The target was LYR motif-containing protein 9, whose residues carry no prefix here: MAPLPGAELVQRPLQLYRYLLCCCRQLPTQGIQEHYKHAVRQSFRVHADEDNPERIQQIIKRAIEDADWVMNKYRKQH

The starting antibody Fv, numbered sequentially along its heavy (H:) and light (L:) chains, was: VH: EVQLQQSGPELVKPGASVKISCKASGYDFEDYSFNWVKQSHGKNLEWIGLILSLVDVIRYNQKFKGKATLTVDKSSRTAYMELLSLTSEDSAVYYCARKDIDRVGPAVWGAGTTVTVSS VL: DIQMTQTTSSLSASLGDRVTISCRASQDIKKLIHWYQQKPDGTVNLLIFYATKLQSGVPSRFSGSGSGTDYSLTISNLEQEDIATYFCQQVYKTPTTFGGGTKLEIK

Backbone model:
Amino acid sequence: MAPLPGAELVQRPLQLYRYLLCCCRQLPTQGIQEHYKHAVRQSFRVHADEDNPERIQQIIKRAIEDADWVMNKYRKQH
Amino acid sequence: EVQLQQSGPELVKPGASVKISCKASGYDFEDYSFNWVKQSHGKNLEWIGLILSLVDVIRYNQKFKGKATLTVDKSSRTAYMELLSLTSEDSAVYYCARKDIDRVGPAVWGAGTTVTVSS
Amino acid sequence: DIQMTQTTSSLSASLGDRVTISCRASQDIKKLIHWYQQKPDGTVNLLIFYATKLQSGVPSRFSGSGSGTDYSLTISNLEQEDIATYFCQQVYKTPTTFGGGTKLEIK
Repeated sequence: MAPLPGAELVQRPLQLYRYLLCCCRQLPTQGIQEHYKHAVRQSFRVHADEDNPERIQQIIKRAIEDADWVMNKYRKQH
Repeated sequence: EVQLQQSGPELVKPGASVKISCKASGYDFEDYSFNWVKQSHGKNLEWIGLILSLVDVIRYNQKFKGKATLTVDKSSRTAYMELLSLTSEDSAVYYCARKDIDRVGPAVWGAGTTVTVSS
Repeated sequence: DIQMTQTTSSLSASLGDRVTISCRASQDIKKLIHWYQQKPDGTVNLLIFYATKLQSGVPSRFSGSGSGTDYSLTISNLEQEDIATYFCQQVYKTPTTFGGGTKLEIK
């Protein structure tokens, strides 16, 4: 459900950005870490001018769910 | 207390370029988007664009693409806007305004930089 | 682009009055609208965001309302320091756009 402790505290975009970068650092190789760090940055670039608070919360929820899926993928493949 | 200090007034000739600055005080320069707004003769405000250094994003109002170029210098905590190929229509007061990524509107505005284009 | 119209360009009122400044959008903007105060010296302050939410540090005599295409800023118990020009801004679609402003004067 949560990729790392503290997911429930993520309510704002900067908190999400920092949280997702922390998730990336837990991935098993430097190559995978850099791949997903790039993906996190690109996602924030795409949404950088989003001002609708409901869409922002939906984006946060989806990003945490996606991070959980990625983290579980690389734990189970090990 | 957070302040935005904009560079002083500019008197320039048509066809020239001008680069105006907006220096921010305080921490976390990267956590803010810097918006630029044009005000013509105390009238309409027009959004020019924003720059967010946290993720290296620049967004322009299509009207100002090719006219304005936005940059930042993180080490000096300064945002810049360069205006190219100046005409009399570019004479205005230009504001920088800082928007917290986690908030919605630009809450801190600079005092404005007057640009006067004269032949 | 979404046009924001403030039909009243200038408004006179007395100290203590309640005044209402209107802003109309060319399409539904889903309450994604902010209000700004520009003092005579050029100083700009955010007052209201998302149509109704009061910015920190702004007196409670300022309030916002509206939905769809019609929005209002209300100033209760008008004070001398409220002499300013008031702008609305839509943030529903890029490019974000501003109303033409309403200049408030005290009689």

All structures and binding outcomes were computed by a predictive model, and none was measured experimentally.

The H:L54V/H:D56N mutant had reduced predicted binding relative to the parent, the best design up to that point. In the parent's CDR-H2, H:Leu54 lay against Tyr17 and H:Asp56 formed a salt bridge with Arg41. Valine has less reach and asparagine no charge, so either could have contributed. The mutant could not be placed reliably on the target and was discarded.

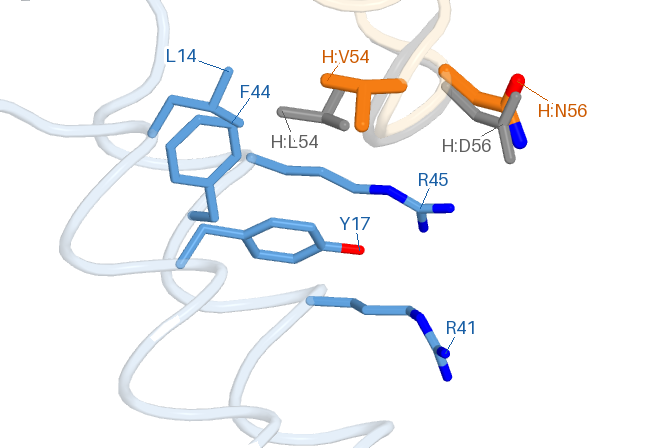
H:L54V/H:D56N near Tyr17, Arg41 and Arg45, with old side chains in gray, new ones in orange and target residues in blue. Here and below, any dashes link polar atoms that lie close in one sampled model; the text goes by what most predictions agree on, which may be fewer bonds.

H:D56R/H:R59K was also predicted to diminish binding, and its pose was uncertain. Arginine put a like charge where H:Asp56 had paired with Arg41. H:Arg59 had hydrogen-bonded to the Arg45 backbone, which the shorter lysine may have reached less well.

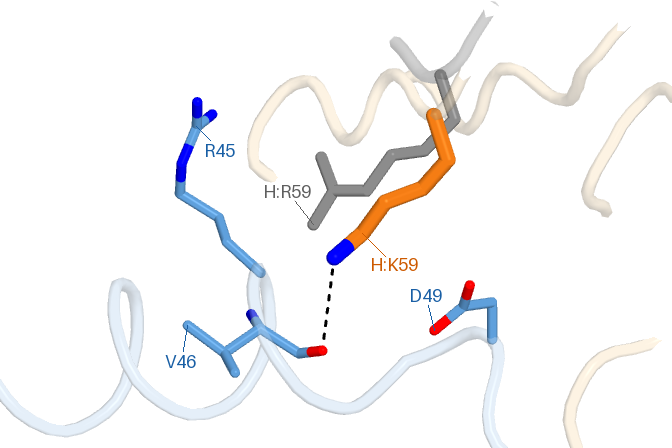
H:R59K with Arg45, Val46 and Asp49.

With H:L50I/L:Y50F, the modelled interface deteriorated. H:Leu50 had only grazed Asp49, whereas L:Tyr50 in CDR-L2 had rested on Pro53 and hydrogen-bonded to the Asp51 backbone. Phenylalanine lacks the hydroxyl for that bond, a plausible cause, although no dependable pose emerged to confirm it.

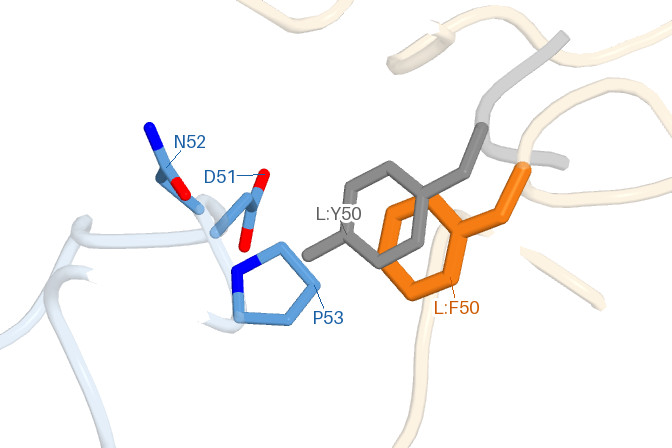
L:Y50F with Asp51, Asn52 and Pro53.

The H:V57Q/H:I101Y mutant was less likely to bind, by the model. H:Val57 had contacted Arg45 and Ala48, and H:Ile101 in CDR-H3 had contacted Leu14. Larger, more polar side chains may have suited these sites poorly, but the binding mode was unresolved.

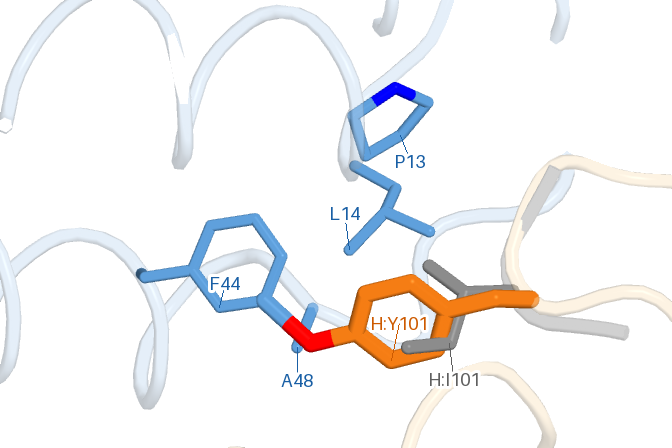
H:I101Y with Pro13, Leu14, Phe44 and Ala48.

H:L54Q/H:D102L weakened the modelled interaction and left no trustworthy pose. It placed a polar amide where H:Leu54 had met the Tyr17 ring. It also removed the carboxylate of H:Asp102, which had sat beside the basic Arg12 and hydrogen-bonded to the Leu14 backbone.

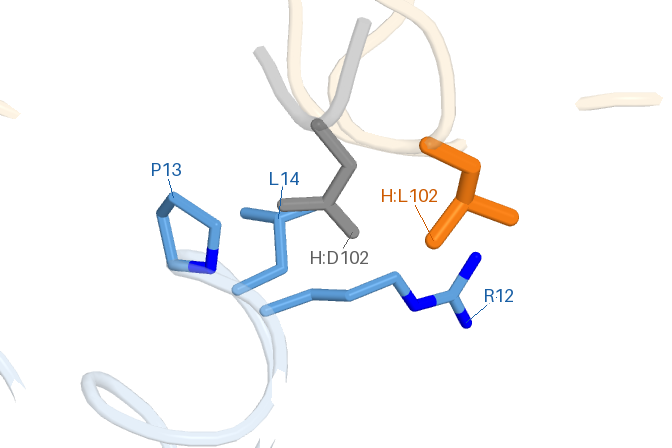
H:D102L, laid onto the earlier design's pose, with Arg12, Pro13 and Leu14.

For H:R59Q/L:Y50R, predicted binding was reduced. The substitutions replaced the side chains that had bonded to the Arg45 and Asp51 backbones. Both new residues can donate hydrogen bonds, but with different geometry, and the model found no convincing placement.

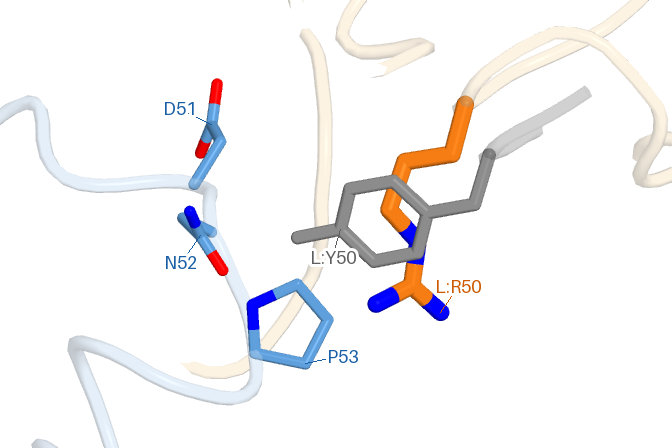
L:Y50R with Asp51, Asn52 and Pro53.

H:R59Y/L:Y50V likewise made the modelled interaction weaker, with the pose again in doubt. Tyrosine lacks the charge and flexibility of H:Arg59, and valine offers neither a ring for Pro53 nor a hydroxyl for Asp51. The starting design remained the parent.

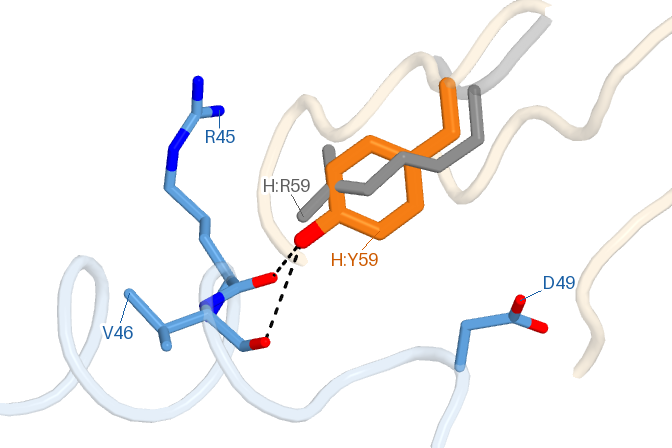
H:R59Y with Arg45, Val46 and Asp49.

H:S53P/L:T94K was predicted to boost binding greatly. In CDR-L3, L:Thr94 had only brushed Asp49. L:Lys94 lay along that residue, hydrogen-bonded to its backbone and formed a salt bridge with Asp51, while H:Arg59 gained contact with Asp49. A long cationic side chain appeared to suit this acidic loop. H:Pro53, like the serine, made no persistent contact, but may have helped by stiffening CDR-H2. This mutant became the parent.

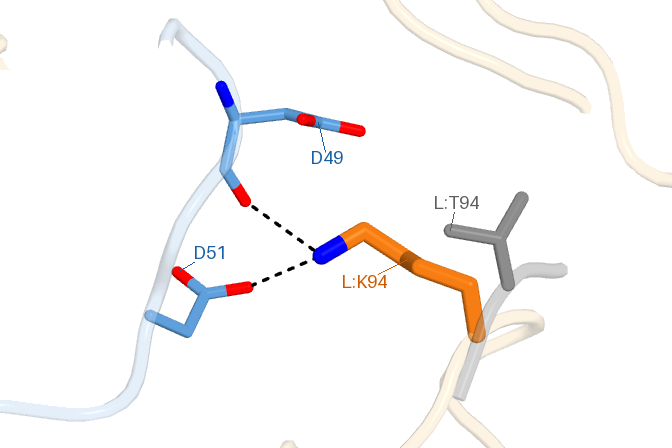
L:T94K with Asp49 and Asp51.

H:L50P/H:V55G reduced predicted binding. H:Val55 had nestled among Tyr17, Arg41, Phe44 and Arg45, with backbone hydrogen bonds to both arginines. Glycine kept only the bond to Arg45, probably leaving a nonpolar surface uncovered. H:Pro50 lost the marginal Asp49 contact, and H:Lys99 came close to the like-charged Arg12.

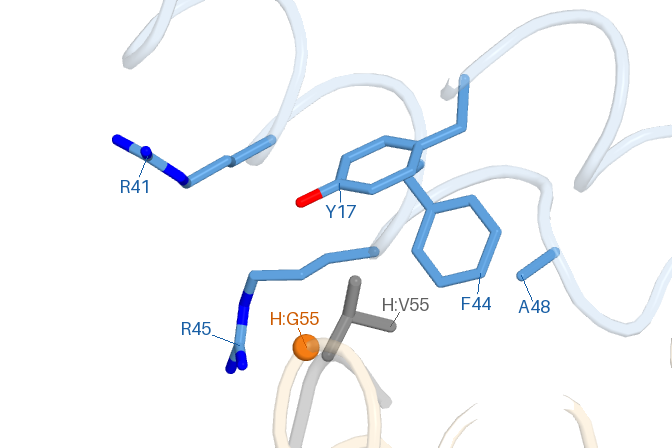
H:V55G with Tyr17, Arg41, Phe44 and Arg45.

With H:D102E/L:Y50M/L:V91D, the modelled interface deteriorated sharply, and no credible pose remained. Glutamate lengthened the side chain that had bonded to the Leu14 backbone, and methionine removed the ring and hydroxyl of L:Tyr50. L:Val91 had touched Asp51, so an aspartate there could have been repelled.

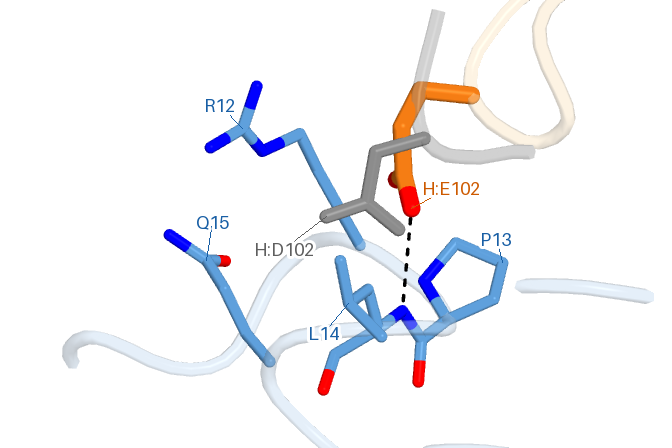
H:D102E with Arg12, Pro13, Leu14 and Gln15.

H:D102T/L:V91L was less likely to bind, by the model. H:Thr102 still touched Leu14 but lost the backbone hydrogen bond and the Arg12 contact, whereas L:Leu91 preserved the contact with Asp51. Among other shifts, H:Asp31 left Leu14 and H:Lys99 approached Arg12, suggesting a poorer fit around this part of the target.

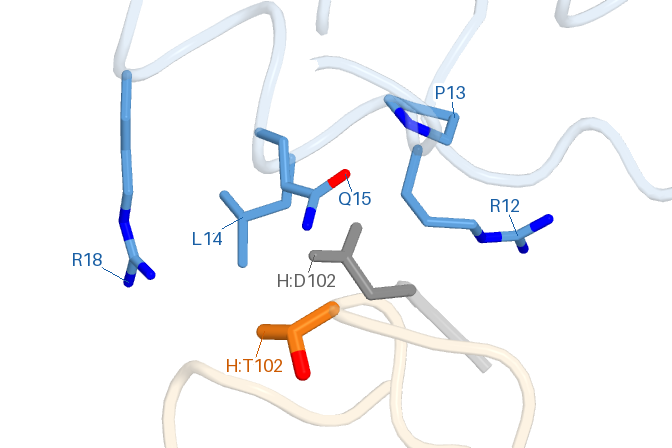
H:D102T with Arg12, Leu14, Gln15 and Arg18.

Under H:V55I/H:D56N, the modelled interaction got weaker. H:Ile55 retained the Phe44 contact and the backbone bond to Arg45, but lost Tyr17 and Arg41. H:Asn56 gave up the Arg41 salt bridge and merely skimmed Arg45. Extra bulk, lost charge or both may have loosened CDR-H2.

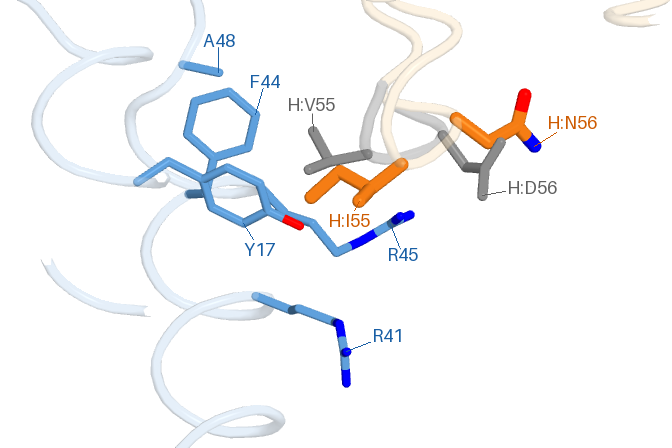
H:V55I/H:D56N with Tyr17, Arg41, Phe44 and Arg45.

H:V57H/H:D102N was predicted to diminish binding. H:His57 traded the valine's Arg45 contact for contact and a hydrogen bond with Asp49. Elsewhere, H:Arg59 lost its bond to the Arg45 backbone and L:Leu32 left Pro53. H:Asn102 kept the aspartate's contacts, though not its charge. With gains accompanying the losses, the contacts did not single out a cause.

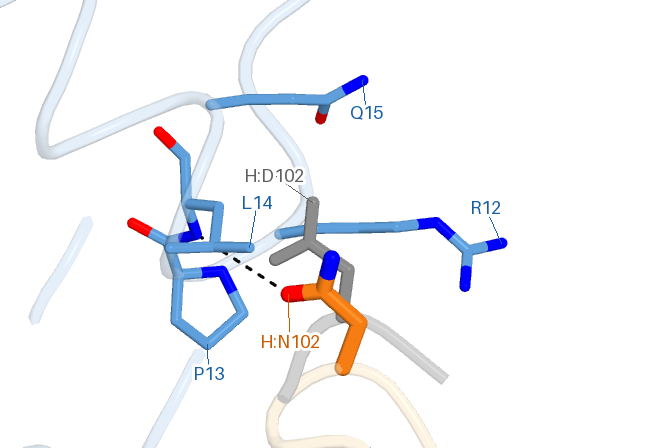
H:D102N with Arg12, Pro13, Leu14 and Gln15.

H:S33F/H:F34Y improved predicted binding. In CDR-H1, H:Ser33 had made no lasting contact, but H:Phe33 reached Ala48 and Asp49, and H:Ile101 gained contact with Phe44. The ring probably filled unused space, although an indirect contribution from H:Tyr34, which stayed clear of the target, could not be excluded. Both substitutions were carried forward.

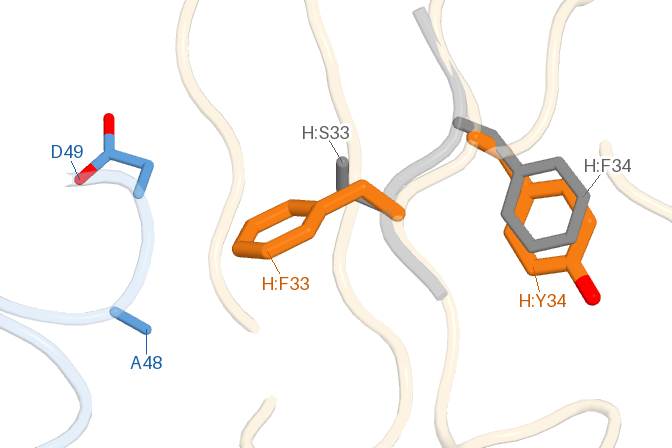
H:S33F/H:F34Y with Ala48 and Asp49.

With H:V57M/H:V104P/L:K93S, the modelled interface improved. In the parent, H:Val57 touched only Arg45, whereas the longer, flexible H:Met57 spanned Arg45, Ala48 and Asp49. H:Leu54 also regained a backbone hydrogen bond to Arg41. The other substituted positions had no stable target contact before or after, so broader coverage by methionine was a plausible but unisolated explanation. This mutant became the parent.

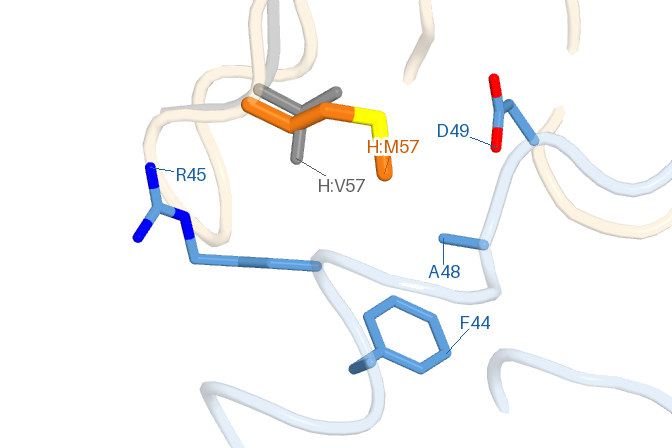
H:V57M with Phe44, Arg45, Ala48 and Asp49.

H:F33G/H:G105W reduced predicted binding and was not retained. Glycine abolished the contacts of H:Phe33 with Ala48 and Asp49, and H:Trp105 did not engage the target. L:Lys94 lost a salt bridge with Asp49, while H:Lys99 gained one with Asp51. The outcome was consistent with a useful role for the ring, though tryptophan may also have disturbed CDR-H3.

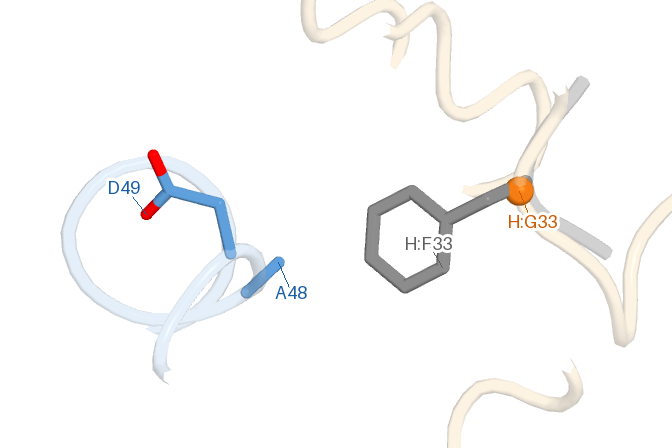
H:F33G with Ala48 and Asp49.

The best design combined H:S33F/H:F34Y/H:S53P/H:V57M/H:V104P/L:K93S/L:T94K. It had a confidently modelled interface and greatly improved predicted binding over the start: VH: EVQLQQSGPELVKPGASVKISCKASGYDFEDYFYNWVKQSHGKNLEWIGLILPLVDMIRYNQKFKGKATLTVDKSSRTAYMELLSLTSEDSAVYYCARKDIDRPGPAVWGAGTTVTVSS VL: DIQMTQTTSSLSASLGDRVTISCRASQDIKKLIHWYQQKPDGTVNLLIFYATKLQSGVPSRFSGSGSGTDYSLTISNLEQEDIATYFCQQVYSKPTTFGGGTKLEIK

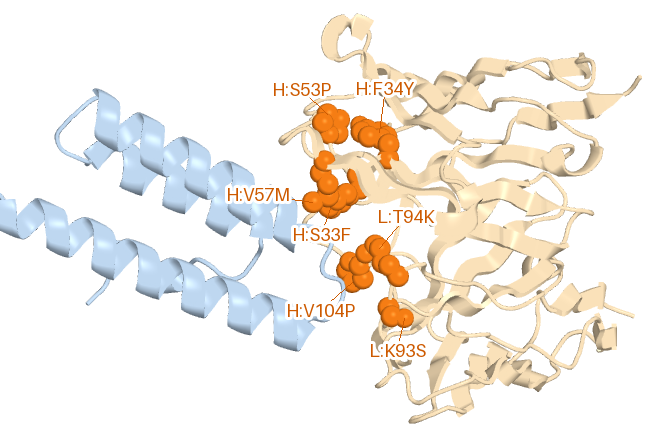
The final complex, with the target in pale blue, the binder in pale orange and side chains that differ from the start as orange spheres.

Overall, the predictions favored complementary charges around a nonpolar centre, although substitutions were always tested in combination. The acidic Asp49 and Asp51 were suited by the long cationic side chains of L:Lys94 and H:Arg59, while the basic Arg18, Arg41 and Arg12 were met by H:Asp31, H:Asp56 and H:Asp102. Between them, the model favored H:Leu54 and a compact H:Val55 at the Tyr17 and Phe44 patch, H:Ile101 against Leu14 and Phe44, and the larger hydrophobic H:Phe33 and H:Met57 over Ala48 and Asp49. L:Tyr50 supplied a ring for Pro53 and a hydrogen bond to the Asp51 backbone.

The predictions argued against glycine at H:33 or H:55, loss of the aspartate at H:56 or H:102, an acid at L:91 facing Asp51, and replacement of H:Leu54, H:Arg59 or L:Tyr50, even by similar residues. They favored keeping these contacts and extending side chains that had fallen short of Ala48, Asp49 and Asp51.